Recognition of a RelE/ParE Family Toxin by a Helical Minibinder

A protein surface that mixes exposed hydrocarbon, backbone polar groups and charged side chains asks a partner to satisfy several kinds of chemistry at once. The site considered here, on a bacterial type II toxin-antitoxin system RelE/ParE family toxin, spread such groups over helices, strands and a loop, and the partner was a three-helix minibinder of 63 residues. All structures and binding outcomes below were computed by a model, and none was measured in the laboratory.

Target sequence, which may be one domain of the toxin: MKVKFSKNSVKFLNSLSDKEREKIRQKLKELVSAIEVSGLIPFRELDIKNLKGDWKGFLRFRIGKIRLIFKINIEDDELMIYEIDYRGGVYK

Starting binder: MLTKKERKRKLKKLFQINERLYRKARRAGGEEKRELEAQIRALFRYMKAVFTPKEIQEFMLEM

Modelled complex:
């Protein structure tokens, strides 16, 4: 499964410390592995929730103080990261 | 030939089985864990062969 990042997500990642980026990378590996192996989204285990309203169909992945908004496309075998910000960010 | 409703029911049962296997595998160790993970892979591979990507994706979000 390929992981792609929006331009805004790349900008945010570049502003982080190496330690924070590595933590995000490890958590994304965990998510991708679960999906590839099982087809399951580990909502509880990785603190993932479905979003509602204007973000219906998107998922929120909480990693420490960082919040990551993503969508899965099974047909294209792709996980797309739309936003990364600190908790309390833009999707409210 | 399965109807749309029957396909949804079948896929729901397969996801429920896979979820149960996934939880068991997290608690297991050693060879038991590897066997459970192999069963999970085989079941999901079967689901991908029988059901469309749209059908699978729809259920992933409902779980």
């Amino acid at each position: 499964m390929k992981v792609k990042f929006s331009k805004n997500s790349v900008k945010f990642l570049n502003s982080l410390s190496d330690k924070e980026r590595e933590k995000i990378r490890q958590k994304l590996k965990e998510l991708v592995s679960a999906i590839e192996v099982s087809g399951l989204i580990p909502f509880r285990e990785l603190d993932i929730k479905n979003l509602k309203g204007d973000w219906k169909g998107f998922l929120r992945f909480r990693i420490g103080k960082i919040r990551l908004i993503f969508k899965i496309n099974i047909e294209d075998d792709e996980l797309m990261i739309y936003e990364i910000d600190y908790r309390g960010g833009v999707y409210k | 030939m399965l109807t749309k409703k029957e396909r949804k029911r079948k896929l729901k049962k397969l996801f429920q089985i896979n979820e149960r296997l996934y939880r068991k595998a997290r608690r297991a160790g050693g060879e038991e864990k590897r066997e459970l993970e192999a069963q999970i892979r085989a079941l999901f591979r079967y689901m991908k062969a029988v059901f469309t990507p749209k059908e699978i994706q729809e259920f992933m979000l409902e779980m």

Each trial made one or more swaps in the incumbent, the best design up to that point, and was judged against it. Swaps always refer to the binder, and target residues are identified as such.

1. When Y22R was introduced, the predicted complex was weaker. Y22, in the first helix, had rested against the target's A34 and L40, whereas the arginine variant could not be placed with confidence. A flexible, charged side chain was probably a poor substitute for an aromatic ring on this nonpolar patch. The starting design remained the incumbent.

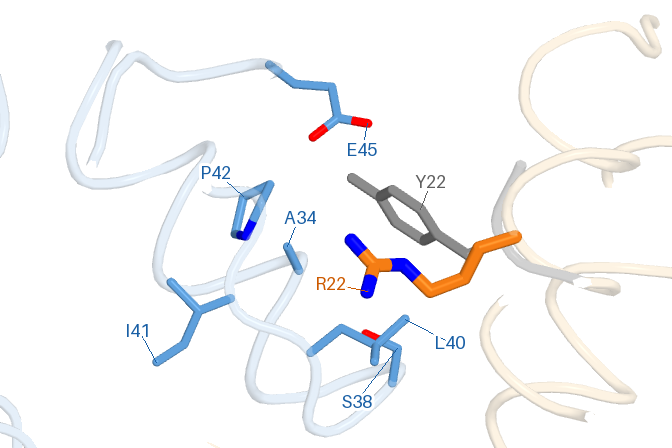
Y22R is laid onto the earlier pose near the target's A34, L40, P42 and E45, with the old side chain gray, the new one orange and target residues blue. Only one of the repeated predictions is pictured each time, with dashes for its possible hydrogen bonds; the text counts only contacts that most of the models share.

2. Per the model, E19D with Y22Q probably impaired recognition, and neither was kept. Both original first-helix residues had touched the target's L40, and the variant had no reliable bound arrangement. Shortening one side chain and removing the other's ring may have uncovered that leucine, although the two effects could not be separated.

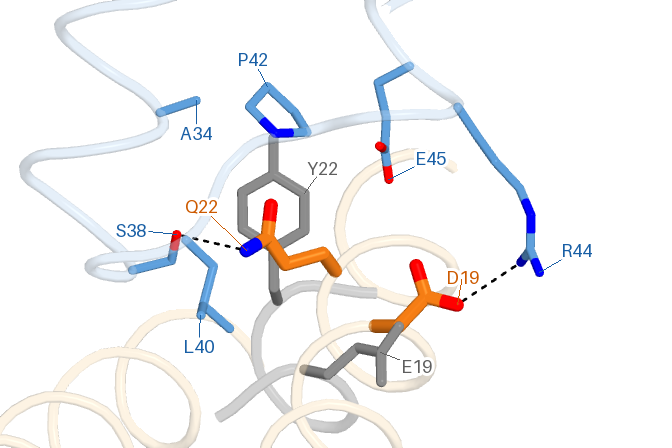
Y22Q and E19D are shown with the target's A34, L40, P42 and E45.

3. As for E19L with R41L, predicted binding got worse, and the pair was dropped. E19 had lain against the target's L40, and R41, in the second helix, against the target's V37. Leucine might seem a natural match for both, yet no dependable pose emerged. Long charged residues can pack with their stems while their tips stay hydrated, an arrangement that leucine cannot copy and that may have mattered here.

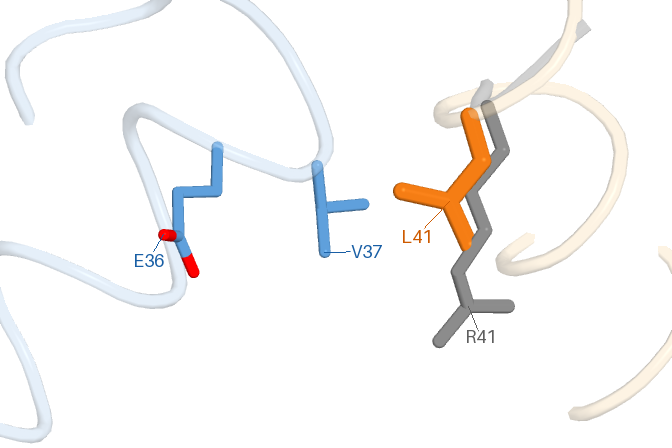
R41L is laid onto the earlier pose beside the target's E36 and V37.

4. The computed outcome for E19Q, L61I and M63R, relative to the incumbent, was a wash. Q19 still touched the target's L40. I61, in the third helix, kept a backbone hydrogen bond to the target's N50 but shifted its packing from the target's L59 to G57, while the terminal R63 only grazed the surface. A new salt bridge from R23 to the target's E45 may have offset packing lost by F44 and M60. The incumbent stood.

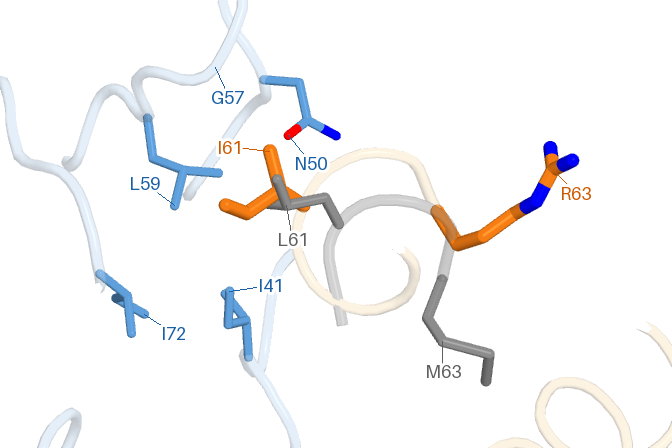
L61I and M63R are shown with the target's N50, G57 and L59.

5. With I40A in place, the modelled complex was far tighter. The second-helix isoleucine had pressed on the target's V37 and S38, and alanine touched only the serine. Elsewhere, N18 gained packing on that serine, Y22 reached the target's E45, and R23 formed a salt bridge with the same glutamate, although F44 lost contact with the target's E36. The branched side chain had apparently been a wedge that kept the first helix from settling. This variant became the incumbent.

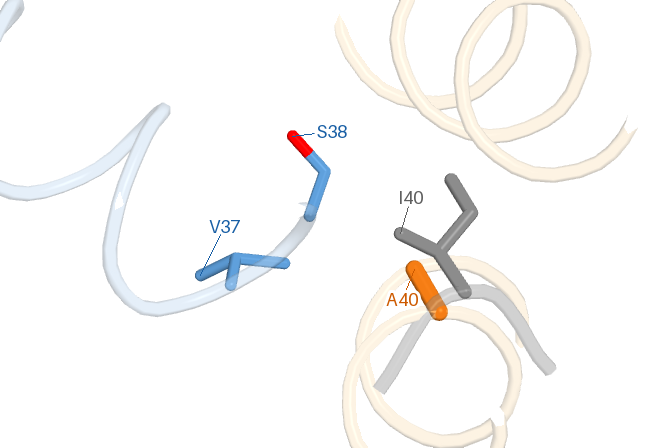
I40A is shown with the target's V37 and S38.

6. According to the model, Q39K with F44W probably enhanced recognition, and both second-helix swaps were carried forward. Position 39 had no persistent target contact in either form. W44 retained phenylalanine's packing on the target's S38 and G39 and added a hydrogen bond to the backbone of the target's I35, while M60 lost touch with that glycine. The indole NH, a donor that phenylalanine lacks, offered a plausible explanation, but neither swap was tested alone.

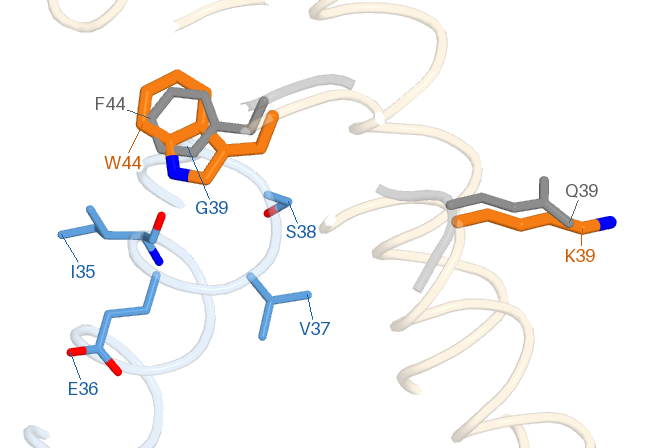
F44W and Q39K are shown with the target's I35, S38 and G39.

7. In the case of A40I, predicted binding got far worse. The restored isoleucine again touched the target's V37 and S38, and W44 even gained a hydrogen bond to the backbone of the target's E36. However, N18, Y22 and E37 lost their packing on the target's S38, E45 and V37, respectively. Bulk at this position again seemed to cost contacts around it, and alanine stayed.

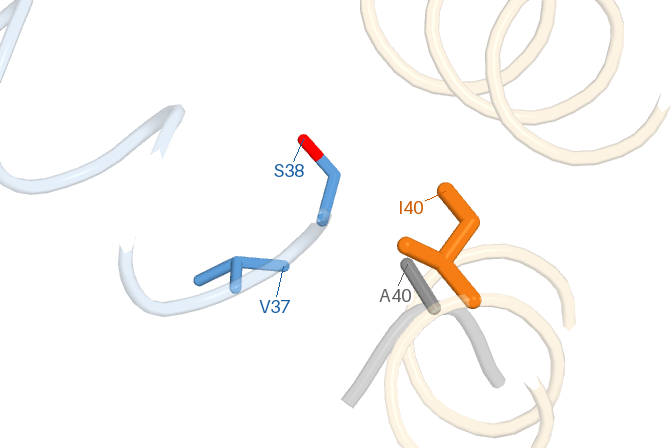
A40I is shown with the target's V37 and S38.

8. Against the incumbent, the predicted outcome for E19R, L21R and I56L was a gain, and all three were kept. R19 lay on the target's L40 as glutamate had, and L56, in the third helix, preserved contact with the target's I74. Position 21 remained without a steady partner, while A40 added contact with the target's V37. Extra positive charge in the first helix may have suited a site bearing several glutamates, but the contacts did not single out a cause.

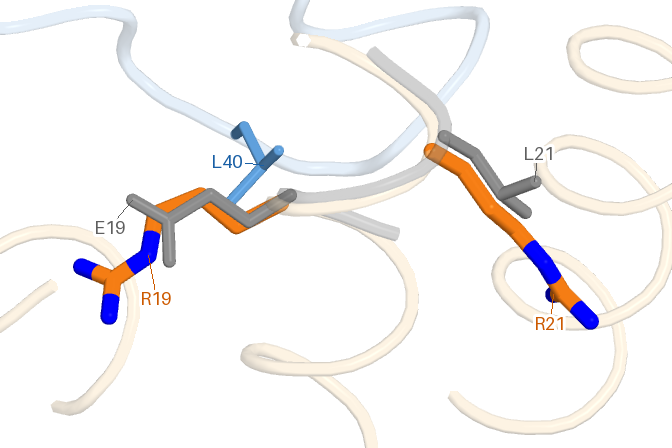
E19R and L21R are shown with the target's L40.

9. When R19M, A40E and P53T were introduced, the computed complex was weaker, and the incumbent held. M19 still met the target's L40, and T53, in the third helix, touched the target's I74 as well as E75. W44 and Q57 also gained packing, but both E40 and its binder neighbor E37 were now out of contact with the target's V37. A larger, charged residue at position 40 was a reasonable suspect, though not an isolated one.

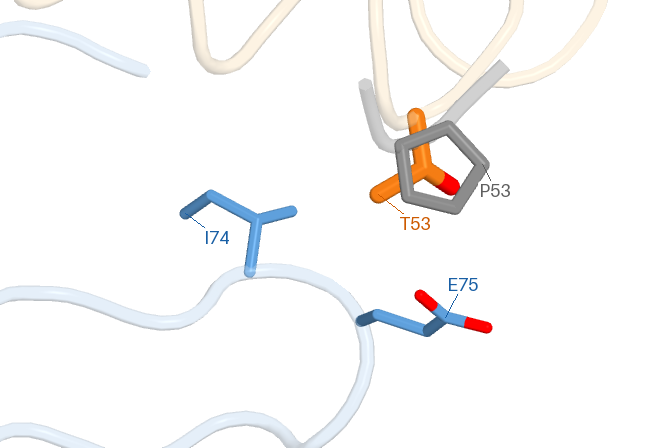
P53T is shown with the target's I74 and E75.

10. Per the model, M63F probably left recognition intact. The terminal methionine had only brushed the target's F43, whereas phenylalanine settled on the target's L40. A contact made from a presumably mobile chain end may have repaid little more than the cost of ordering it. The swap was not adopted.

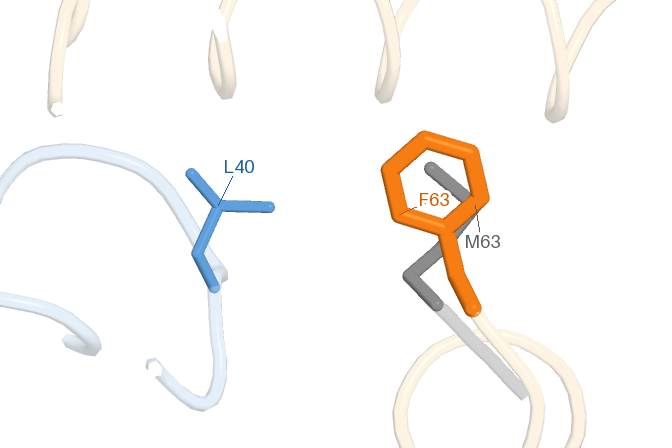
M63F is shown with the target's L40.

11. For Q57T, predicted binding stayed about where it was. Q57, in the third helix, had hydrogen-bonded to the backbone of the target's I72 and I74 and packed against the latter, which the shorter threonine scarcely reached. Those bonds perhaps offered little advantage over bonds to water. The incumbent kept its glutamine.

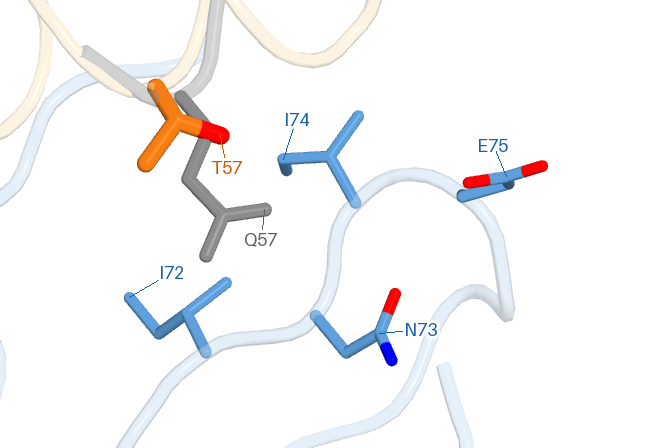
Q57T is shown with the target's I72, N73, I74 and E75.

12. The modelled outcome for T52S was neither a gain nor a loss. This residue, in the loop before the third helix, made no lasting target contact in either form, and serine preserved the small hydroxyl side chain. The incumbent was unchanged.

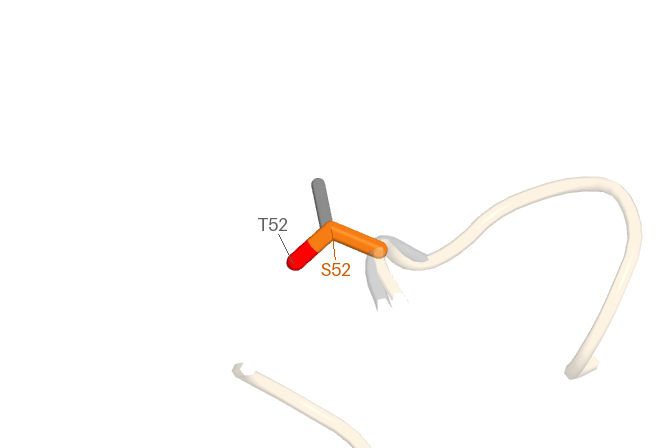
T52S is shown with no target residue close enough to be drawn.

13. Once R23H and R41E were introduced, the predicted complex was weaker, and both were discarded. R23 had formed a salt bridge with the target's E45 despite lying near the target's R44; histidine replaced the bridge with a hydrogen bond and packing. E41 kept the backbone hydrogen bond to the target's V37 but no longer packed against it, and R26 lost its salt bridge to the target's E30. Poorer charge pairing and lost packing could each have contributed.

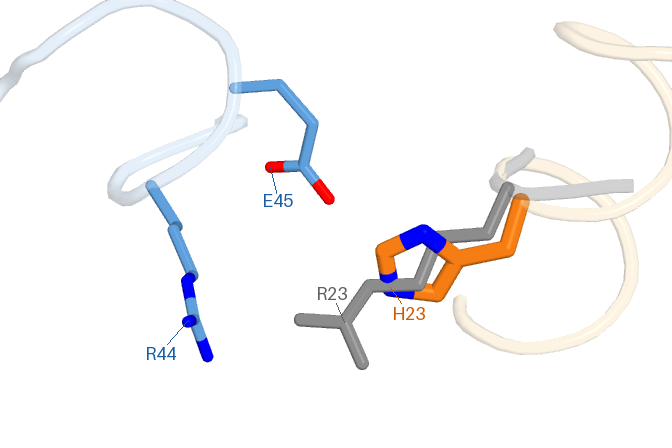
R23H is shown with the target's R44 and E45.

14. The model indicated that L56I with M60S probably impaired recognition, so the incumbent stood. Position 56 touched the target's I74 either way. M60, also in the third helix, had spanned the target's I41 and I74, whereas serine made only glancing contacts. L61 also left the target's L59, although F15 gained the target's L40. Loss of methionine's nonpolar reach was the likelier cause, but the pairing left this unproven.

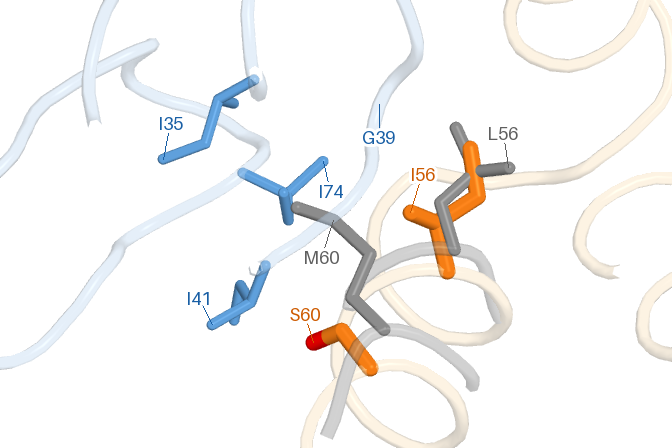
M60S and L56I are shown with the target's I35, G39, I41 and I74.

15. When it came to K5E with K33A, computed binding got far worse, and both lysines were retained. Neither position, in the first and second helices respectively, had steady target contact before or after. Yet R26 lost its salt bridge to the target's E30, and A40 its packing on the target's S38. Reduced positive charge may have acted at a distance, but direct contacts did not explain so large an effect.

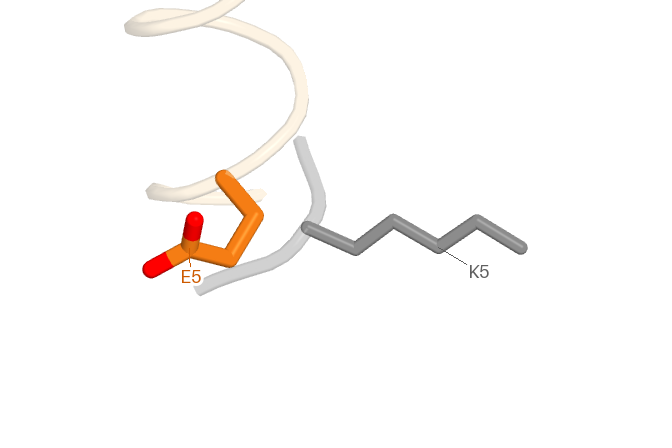
K5E is shown with the old binder laid onto the new pose and no target residue close enough to be drawn.

16. The predicted outcome for F15Y, W44S and L61I was a large loss, and none was kept. F15, in the first helix, and W44 had both covered the target's G39, and L61 had rested on the target's L59; the variant could not be docked convincingly. Because L61I had been tolerated in trial 4, suspicion fell on removal of the indole, though tyrosine's added hydroxyl could not be cleared.

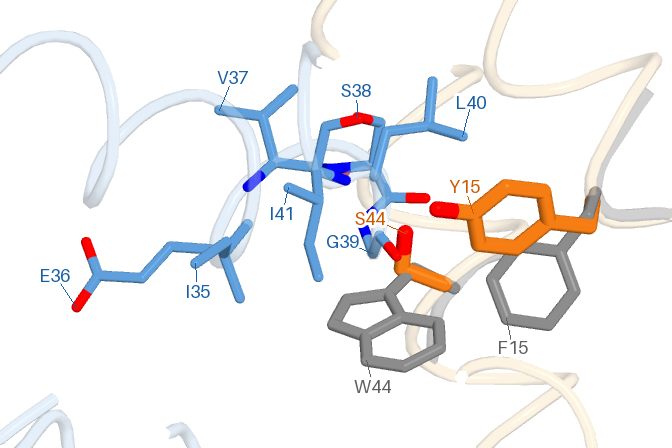
W44S and F15Y are laid onto the earlier pose near the target's I35, S38, G39 and L40.

17. When A40S was introduced, the modelled complex was about as tight as before. Serine touched the target's V37 and S38 just as alanine had, suggesting that small size mattered more here than strict hydrophobicity. Alanine remained in the incumbent.

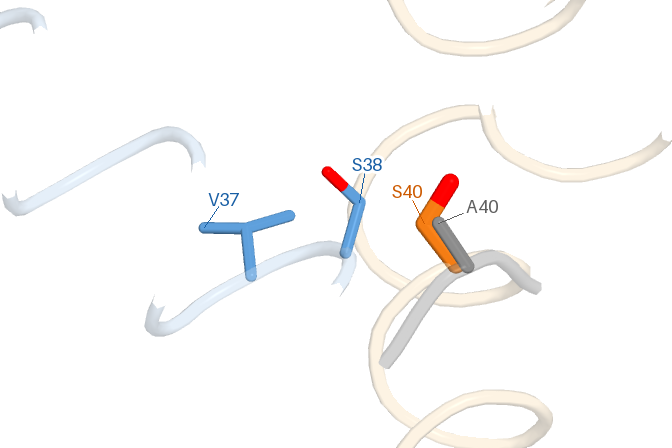
A40S is shown with the target's V37 and S38.

18. Per the model, R26K with W44Q probably impaired recognition severely, and the pair was rejected. R26, in the first helix, had formed a salt bridge with the target's E30 and leaned on the target's E45; lysine, despite its equal charge, held neither. Q44 still touched the target's G39 but lost the packing on the target's S38 and the hydrogen bond to its I35. Y22 also slipped from the target's L40 to its S38. The reach of arginine and the breadth of tryptophan may both have mattered.

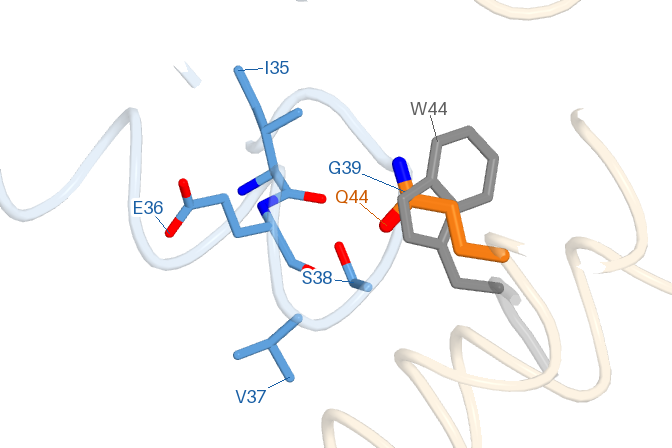
W44Q is shown with the target's I35, S38 and G39.

The best design overall came from trial 8. It carried E19R, L21R, Q39K, I40A, F44W and I56L, had a confidently modelled interface, and was predicted to bind far better than the start.

Final binder: MLTKKERKRKLKKLFQINRRRYRKARRAGGEEKRELEAKARALWRYMKAVFTPKELQEFMLEM

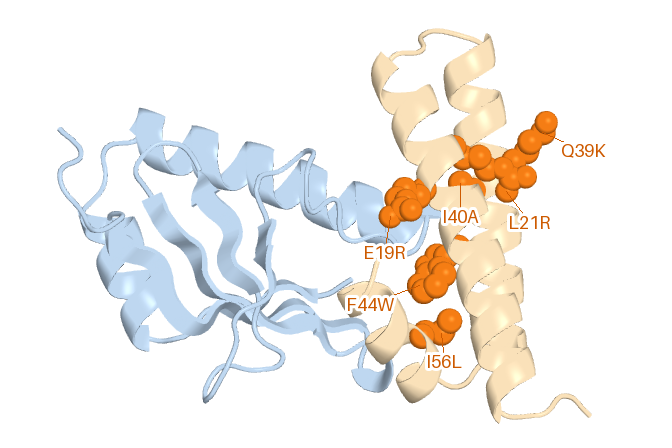
The whole final complex is shown with the target pale blue, the binder pale orange and the side chains that differ from the start as orange spheres.

The predictions favored a binder seated closely around the target's V37, S38, G39 and L40. The clearest preference, supported by single swaps, was for a small residue at binder position 40, either alanine or serine. Around it, the favored design placed tyrosine at 22 against the target's A34 and L40, and tryptophan at 44 over the target's S38 and G39, with a hydrogen bond to the nearby backbone. Arginines at 23 and 26 paired with the target's E45 and E30, R41 lay on the target's V37, and a long nonpolar residue at 60 reached the target's I41 and I74. Apart from positions 22 and 40, these preferences rested on combined swaps. Positions 52, 57 and 63 tolerated the changes tried.

The predictions disfavored bulk at position 40 and loss of the ring at 22. With less certainty about the individual swaps, they also disfavored smaller polar residues at 44 or 60 and the removal of positive charge, even from positions that made no steady contact with the target.